Interviewer: The target is a Christensenella protein containing an HTH cro/C1-type domain, and our sequence may cover just one domain. The binder is a nanobody, numbered sequentially along its chain.

Target: MVMKKFKLLRLKMYDQDITQEDIAQHIANVLNNTCSISHISDLFNGRSSWRMDEAYAVLDLLKVPHSELHKYFPKDGERSCFVQI

Starting nanobody: QVQLQESGGGLVQAGGSLRLSCAVSGIISSDSTRYWYRQAPGKQRELVAIILRNGVINYADSAKGRFTISRDNTKNTVYLQMDNLKPEDTAVYYCNARRRGVYYWGQGTQVTVSS

Structure prediction before any mutation:
């Protein structure tokens, strides 16, 4: 069974109609760096690790307080069996 | 049916200003994510500005400091104020609306900046 990482983050994005492309544009805009959609895909699939500045930028985009970082960017890998949402 | 109509384009001298409008009709919420794109002849369409459903705004580097996106939800209209226009801003400008993975495009409005 394939597990999707960052489920709470993905649900929050769906609620606000925010895409991974929106995240890429926002990170590029606020961190003065390029941020490709492929880099974002790697982050969401666990092929790369989130930097703290990237994670905080995403929380800002979603209007989520930084105190909730651990809920949206948990340390461990996949926690459960595949769940269809 | 959702339809988007751009207006406000035209010919303007370098250094001048234009205000583009994008009116939406049909069954789509006034707070849907809105984009401005542009396409110059022989070039790919490029993002200019975005206003997300939650109100966050981002600009392409070419637009920062010169262009301003805004939204009037009571008129279901999004604007692009373009200041200090340059000849390289010459393009067809398109608005786009996005909601739940569905994209709606307008027909475009020509902006021509003379030197």
């Amino acid at each position: 069974m394939v597990m999707k990482k960052f489920k709470l983050l993905r649900l929050k994005m769906y609620d606000q109609d925010i895409t991974q492309e929106d995240i890429a544009q926002h990170i590029a805009n606020v961190l003065n760096n390029t941020c490709s959609i492929s880099h974002i895909s790697d982050l969401f699939n666990g092929r790369s690790s989130w930097r703290m500045d990237e994670a905080y930028a995403v929380l800002d985009l979603l209007k989520v307080p930084h105190s909730e970082l651990h809920k949206y960017f948990p340390k461990d890998g996949e926690r459960s069996c595949f769940v269809q949402i | 049916q959702v339809q988007l109509q751009e207006s406000g384009g035209g010919l303007v001298q370098a250094g001048g200003s234009l205000r583009l409008s994008c009116a939406v009709s049909g069954i789509i919420s006034s707070d849907s994510t809105r984009y401005w794109y542009r396409q110059a002849p022989g070039k790919q369409r490029e993002l200019v500005a975005i206003i997300l459903r939650n109100g966050v705004i981002n600009y392409a580097d070419s637009a920062k400091g010169r262009f301003t996106i805004s939204r009037d939800n009571t008129k279901n209209t999004v604007y692009l104020q373009m200041d200090n226009l340059k000849p390289e801003d010459t393009a067809v400008y398109y608005c786009n609306a996005r909601r739940r993975g569905v994209y709606y495009w307008g027909q475009g409005t020509q902006v021509t900046v003379s030197s």

Where is the site?

Designer: It spans target helix residues including Tyr14, Gln16, Asp22, Gln25, His26, Asn29, Leu61 and Leu62, and loop residues including Asp17, Ile18, Thr19 and Lys63. Every structure and binding effect here is a prediction, not a measurement.

Interviewer: Each candidate modifies the baseline, the best design so far. Take Thr33Leu + Tyr35Phe in CDR1, where the originals graze target Asp17 and Asp22, respectively.

Designer: It ranks lower, with no reliable pose, so the starting design stays. Both substitutions remove a hydroxyl near an acidic residue, which may be unfavorable, but their effects can't be separated.

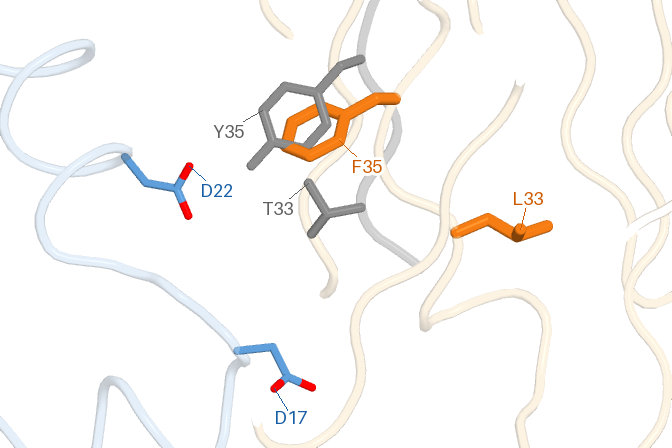
Tyr35Phe + Thr33Leu near target Asp17 and Asp22, with old side chains gray, new ones orange and target residues blue. Each close-up shows one of several predicted models, with close polar atoms joined by dashes; some don't hold up in repeat predictions, and the text doesn't count them.

Interviewer: What about Asn54Thr in CDR2? The asparagine hydrogen-bonds to target Gln16, Lys63 and the Leu61 backbone.

Designer: It ranks about the same and isn't kept. Threonine retains the Leu61 and Lys63 bonds and packs against Gln16 and Ile18, perhaps offsetting the lost Gln16 bond.

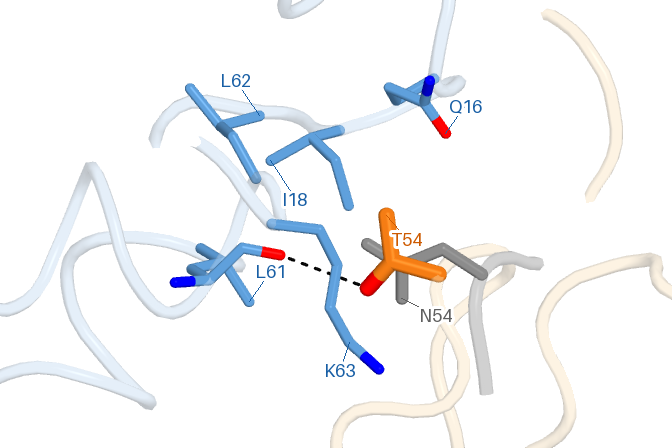
Asn54Thr with target Gln16, Ile18, Leu61, Leu62 and Lys63.

Interviewer: Consider Tyr35Arg + Leu52Tyr + Tyr59Leu. Tyr35 grazes target Asp22. In CDR2, Leu52 rests against Ile18, Asp22 and Leu61, while Tyr59 brushes Gln25 and Asn29.

Designer: The trio is predicted to improve binding and becomes the baseline. Arg35 forms a salt bridge with Asp22, Tyr52 lies against Asp22 and Leu61, and Leu59's backbone hydrogen-bonds to Asn29. Charge pairing plausibly helps, though the credit is shared.

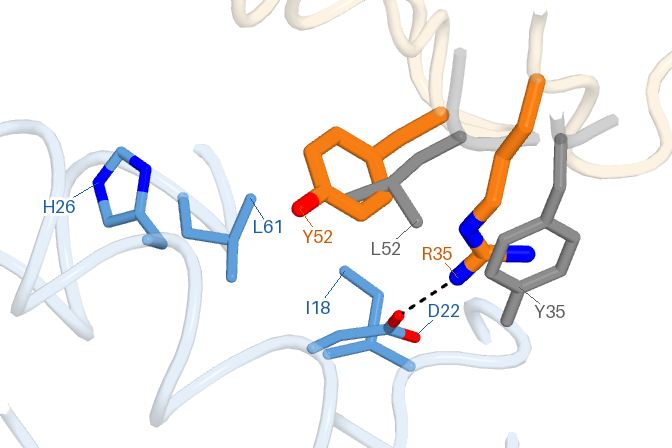
Leu52Tyr + Tyr35Arg with target Ile18, Asp22, His26 and Leu61.

Interviewer: And Arg35Asn + Asn54Thr? Arg35 has that salt bridge, and Asn54 bonds to target Gln16, Leu61 and Lys63.

Designer: This ranks higher, and both carry forward. Asn35 makes no lasting contact, but Thr54 packs against Gln16 and Leu62 and keeps the Leu61 backbone bond. Binder Arg100 in CDR3 also gains bonds to Tyr14 and Asp17. These gains may outweigh the lost bridge.

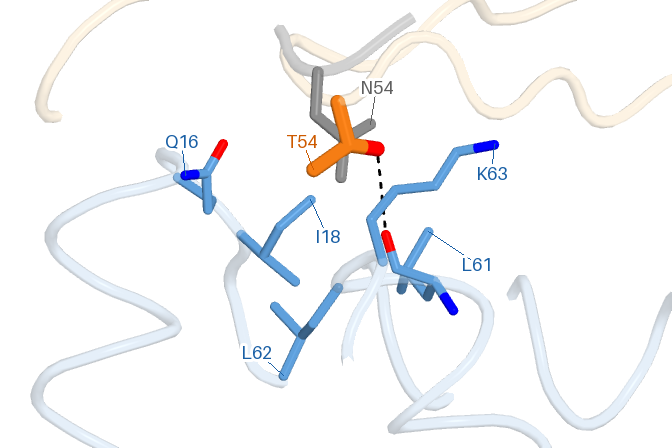
Asn54Thr among target Gln16, Ile18, Leu61, Leu62 and Lys63.

Interviewer: What does Asn35Arg do alone, given that the asparagine has no stable partner?

Designer: It is expected to enhance affinity and joins the baseline. The Asp22 salt bridge returns and binder Ile50 meets Gln25, although Arg100 loses those new bonds. Arginine's reach and charge seem to suit Asp22, suggesting the previous gain comes from Thr54.

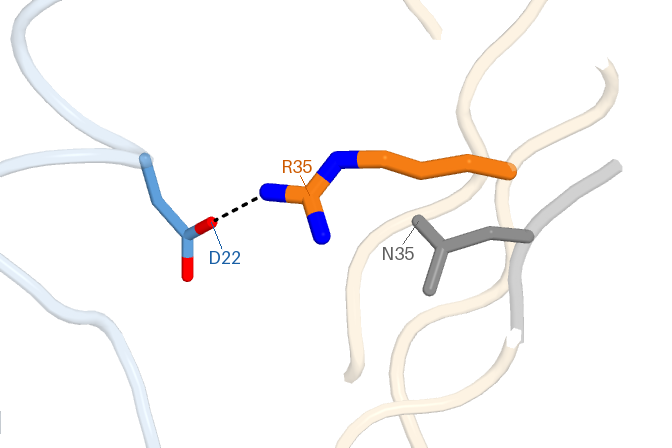
Asn35Arg beside target Asp22.

Interviewer: How does Thr54Ile fare? Threonine contacts target Gln16 and Leu62 and bonds to the Leu61 backbone.

Designer: It ranks far lower, without a dependable pose, and Thr54 stays. Isoleucine is also branched, but it is larger and lacks the hydroxyl, so it may crowd the spot while leaving that backbone unpartnered.

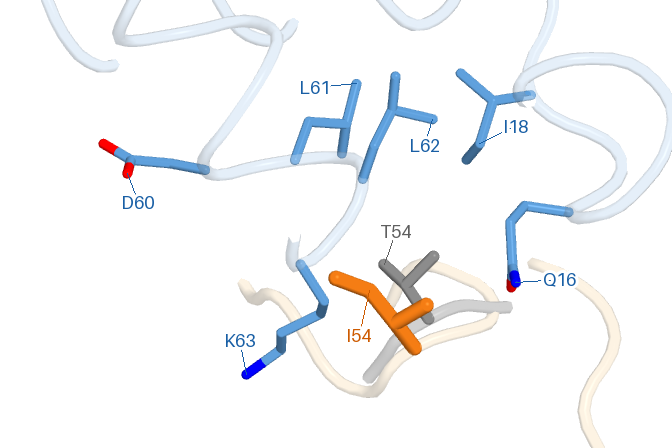
Thr54Ile laid onto the baseline pose, with target Gln16, Ile18, Asp60, Leu61, Leu62 and Lys63.

Interviewer: Take Thr33Pro + Arg53Gly. Thr33 skims target Asp17, and CDR2's Arg53 hydrogen-bonds to the Asp15 backbone.

Designer: The pair is predicted to impair binding and is dropped. Pro33 and binder Ser32 engage Asp17, but Gly53 has no steady contact, and some CDR2 packing with Gln16 and Gln25 disappears. The lost bond or altered loop shapes could be responsible.

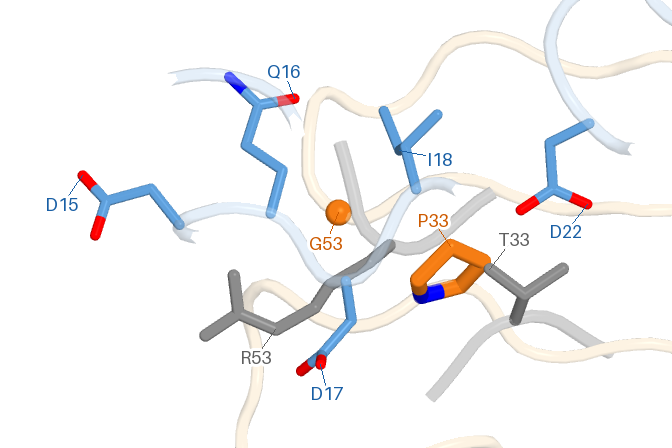
Thr33Pro + Arg53Gly with target Asp15, Gln16, Asp17, Ile18 and Asp22.

Interviewer: What about Val56Leu + Leu59His + Arg98Met? CDR2's Val56 sits against target Leu61 and Lys63, Leu59 bonds to Asn29, and CDR3's Arg98 forms salt bridges with Asp17 and Asp22.

Designer: Expected affinity is sharply reduced, so the baseline holds. Leu56 trades Lys63 for His26, His59 only brushes Asn29, and Met98 merely rests against Asp17. Losing both bridges is a likely cost, though it isn't isolated.

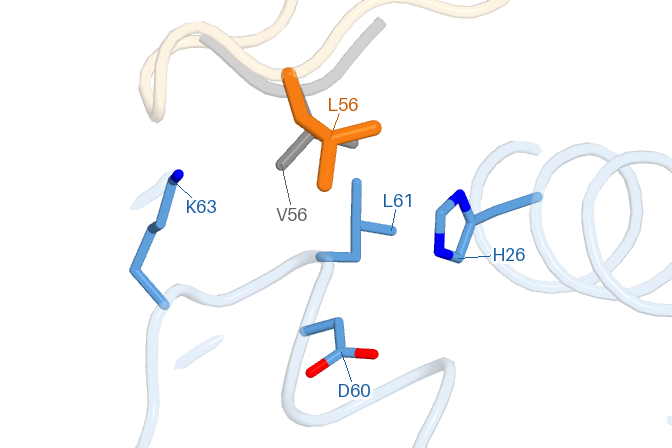
Val56Leu with target His26, Asp60, Leu61 and Lys63.

Interviewer: And Arg99Glu + Gly101Leu in CDR3? Neither original residue touches the target consistently.

Designer: This candidate ranks higher and becomes the baseline. Glu99 only grazes Asp17 and Leu101 has no steady partner, so their own contacts don't explain it. Binder Arg100 regains its bonds to Tyr14 and Asp17, hinting that the pair positions the loop better.

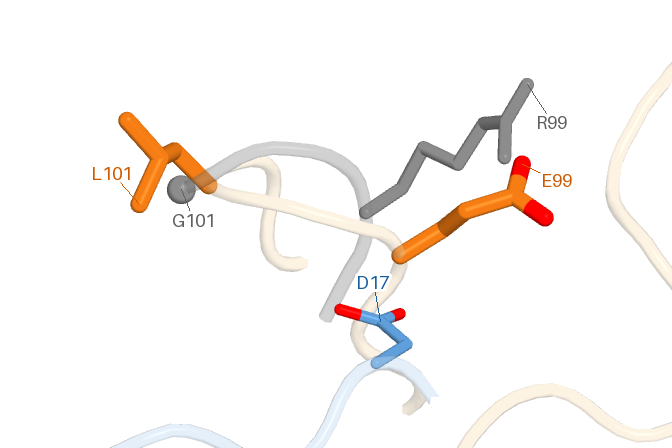
Arg99Glu + Gly101Leu near target Asp17.

Interviewer: What happens with Thr54Asn? Threonine now nestles against target Gln16, Ile18 and Leu62, still bonded to Leu61.

Designer: It is predicted to impair binding, so threonine remains. Asparagine recovers its Gln16 and Lys63 bonds but gives up the Ile18 and Leu62 packing. A snug fit seems to matter more here, although the two residues rank alike in the starting design.

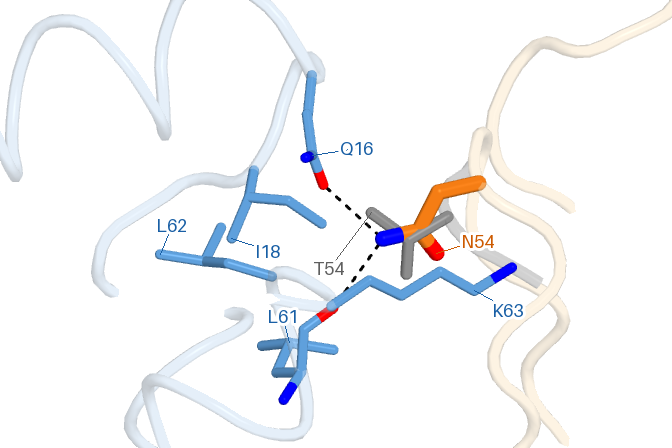
Thr54Asn with target Gln16, Ile18, Leu61, Leu62 and Lys63.

Interviewer: Consider Thr54Trp + Arg100Phe. Thr54 has those same contacts, while Arg100 engages target Tyr14 and forms a salt bridge with Asp17.

Designer: That ranks far lower and is discarded, with no convincing pose. Tryptophan may be too bulky, and phenylalanine cannot pair with Asp17's charge. Either could be to blame.

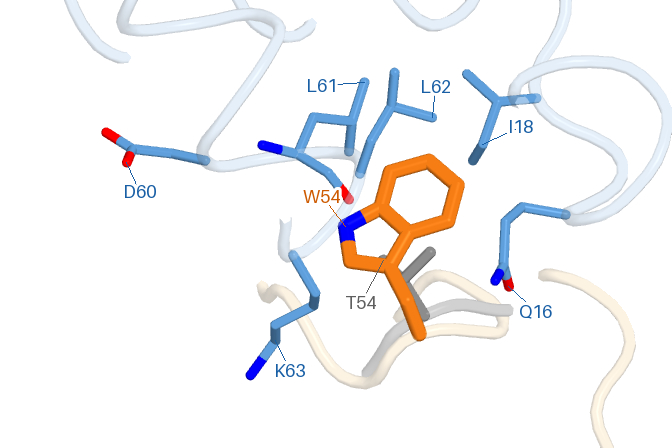
Thr54Trp laid onto the baseline pose, with target Gln16, Ile18, Asp60, Leu61, Leu62 and Lys63.

Interviewer: How about Thr54Tyr + Asn58His? Thr54 sits beside target Gln16, Ile18, Leu61 and Leu62, and CDR2's Asn58 hydrogen-bonds to His26 and Asn29.

Designer: The pair is expected to reduce affinity greatly, and neither is kept. No trustworthy pose emerges. Crowding at binder position 54 would fit the earlier results, but histidine might also disrupt the asparagine's bonds.

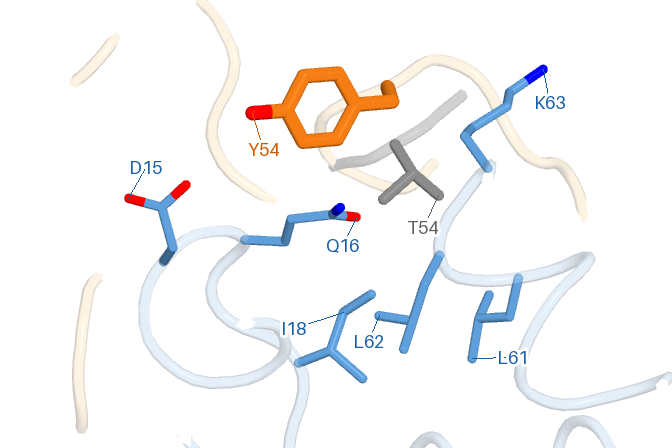
Thr54Tyr with target Asp15, Gln16, Ile18, Leu61, Leu62 and Lys63.

Interviewer: Take Val56Pro + Leu59Asp. Valine contacts target Leu61 and Lys63, and leucine's backbone bonds to Asn29.

Designer: The baseline stands, as this ranks far lower and yields no reliable pose. Proline might distort CDR2, and aspartate adds negative charge near an already acidic surface.

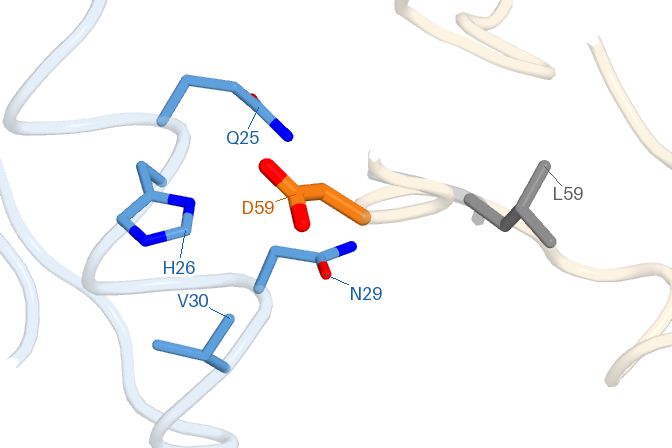
Leu59Asp laid onto the baseline pose, with target Gln25, His26, Asn29 and Val30.

Interviewer: And Tyr52Phe + Arg98Tyr + Arg100Tyr? Tyr52 covers target Ile18, Asp22 and Leu61. Both arginines pair with Asp17, and Arg98 with Asp22 too.

Designer: These are predicted to impair binding and aren't adopted. Phe52 keeps the same partners, Tyr98 lies against Asp17 and Thr19, and Tyr100 hydrogen-bonds to Asp15 and Asp17. The CDR3 salt bridges are gone, which seems the likeliest cause.

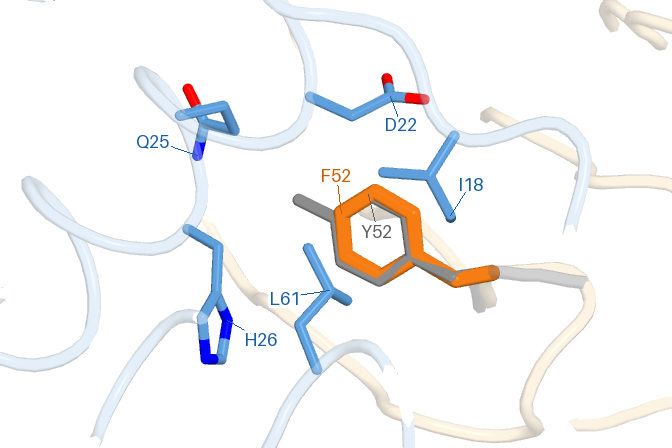
Tyr52Phe with target Ile18, Asp22, Gln25, His26 and Leu61.

Interviewer: What of Arg98His + Arg100Trp, replacing the same arginines at target Asp17, Asp22 and Tyr14?

Designer: It ranks far lower, so both arginines stay. His98 just skims Asp17 and Thr19, while Trp100 keeps Tyr14 packing and a backbone bond to Asp17. Again, rings appear to be poor replacements for positive charge.

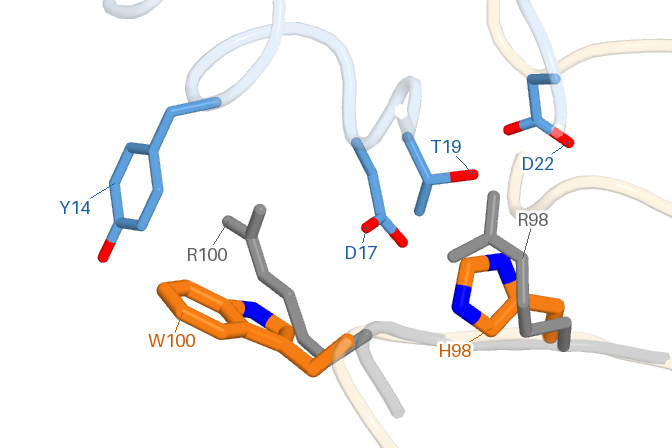
Arg100Trp + Arg98His with target Tyr14, Asp17, Thr19 and Asp22.

Interviewer: How does Tyr52Leu + Val56Ile fare? Tyr52 meets target Ile18, Asp22 and Leu61, and Val56 meets Leu61 and Lys63.

Designer: Expected affinity drops steeply, no dependable pose appears, and the baseline is unchanged. Leu52 does allow a pose in the starting design, so the cause may be isoleucine's extra bulk or the changed surroundings.

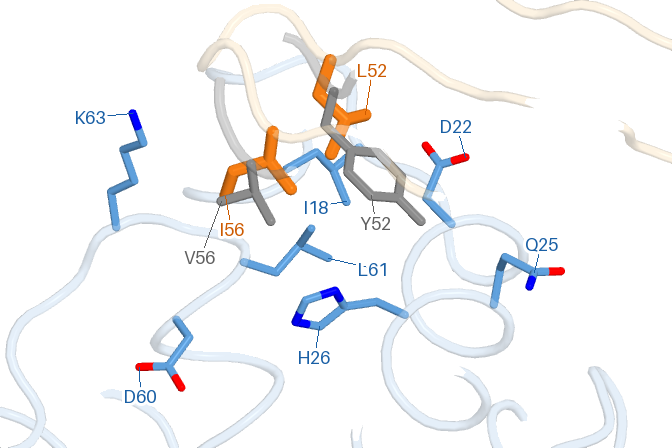
Tyr52Leu + Val56Ile with target Ile18, Asp22, Gln25, His26, Asp60, Leu61 and Lys63.

Interviewer: Which design is best overall?

Designer: The one carrying Tyr35Arg + Leu52Tyr + Asn54Thr + Tyr59Leu + Arg99Glu + Gly101Leu. It ranks far higher than the start, with a confidently predicted interface.

Final nanobody: QVQLQESGGGLVQAGGSLRLSCAVSGIISSDSTRRWYRQAPGKQRELVAIIYRTGVINLADSAKGRFTISRDNTKNTVYLQMDNLKPEDTAVYYCNARERLVYYWGQGTQVTVSS

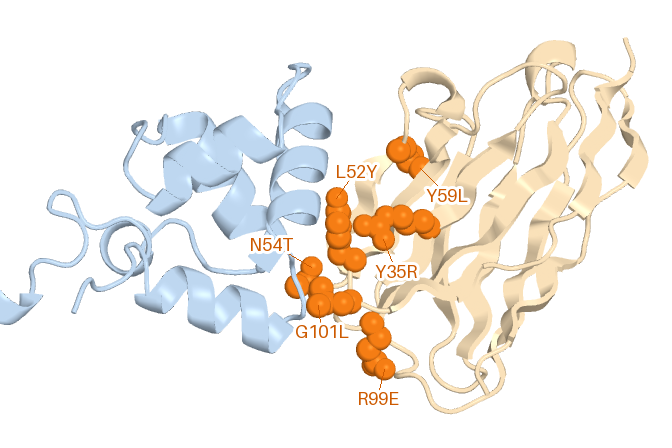
The final complex, with the target pale blue, the binder pale orange and side chains differing from the start as orange spheres.

Interviewer: What does this target want from a binder?

Designer: The predictions favor arginines at binder positions 35, 98 and 100, facing target Asp17 and Asp22. They favor small, polar Thr54 against Gln16, Ile18 and Leu62, bonded to the Leu61 backbone. Aromatic Tyr52 and compact Val56 cover Leu61, Asn58 bonds to His26 and Asn29, and Leu47 and Ile50 supply hydrophobic packing at Gln25. Leu59 and the Glu99 and Leu101 pair are favored too, though never tested singly.

The predictions argue against larger side chains at binder position 54 and, from combined substitutions only, against replacing Val56 or neutralizing Arg98 and Arg100.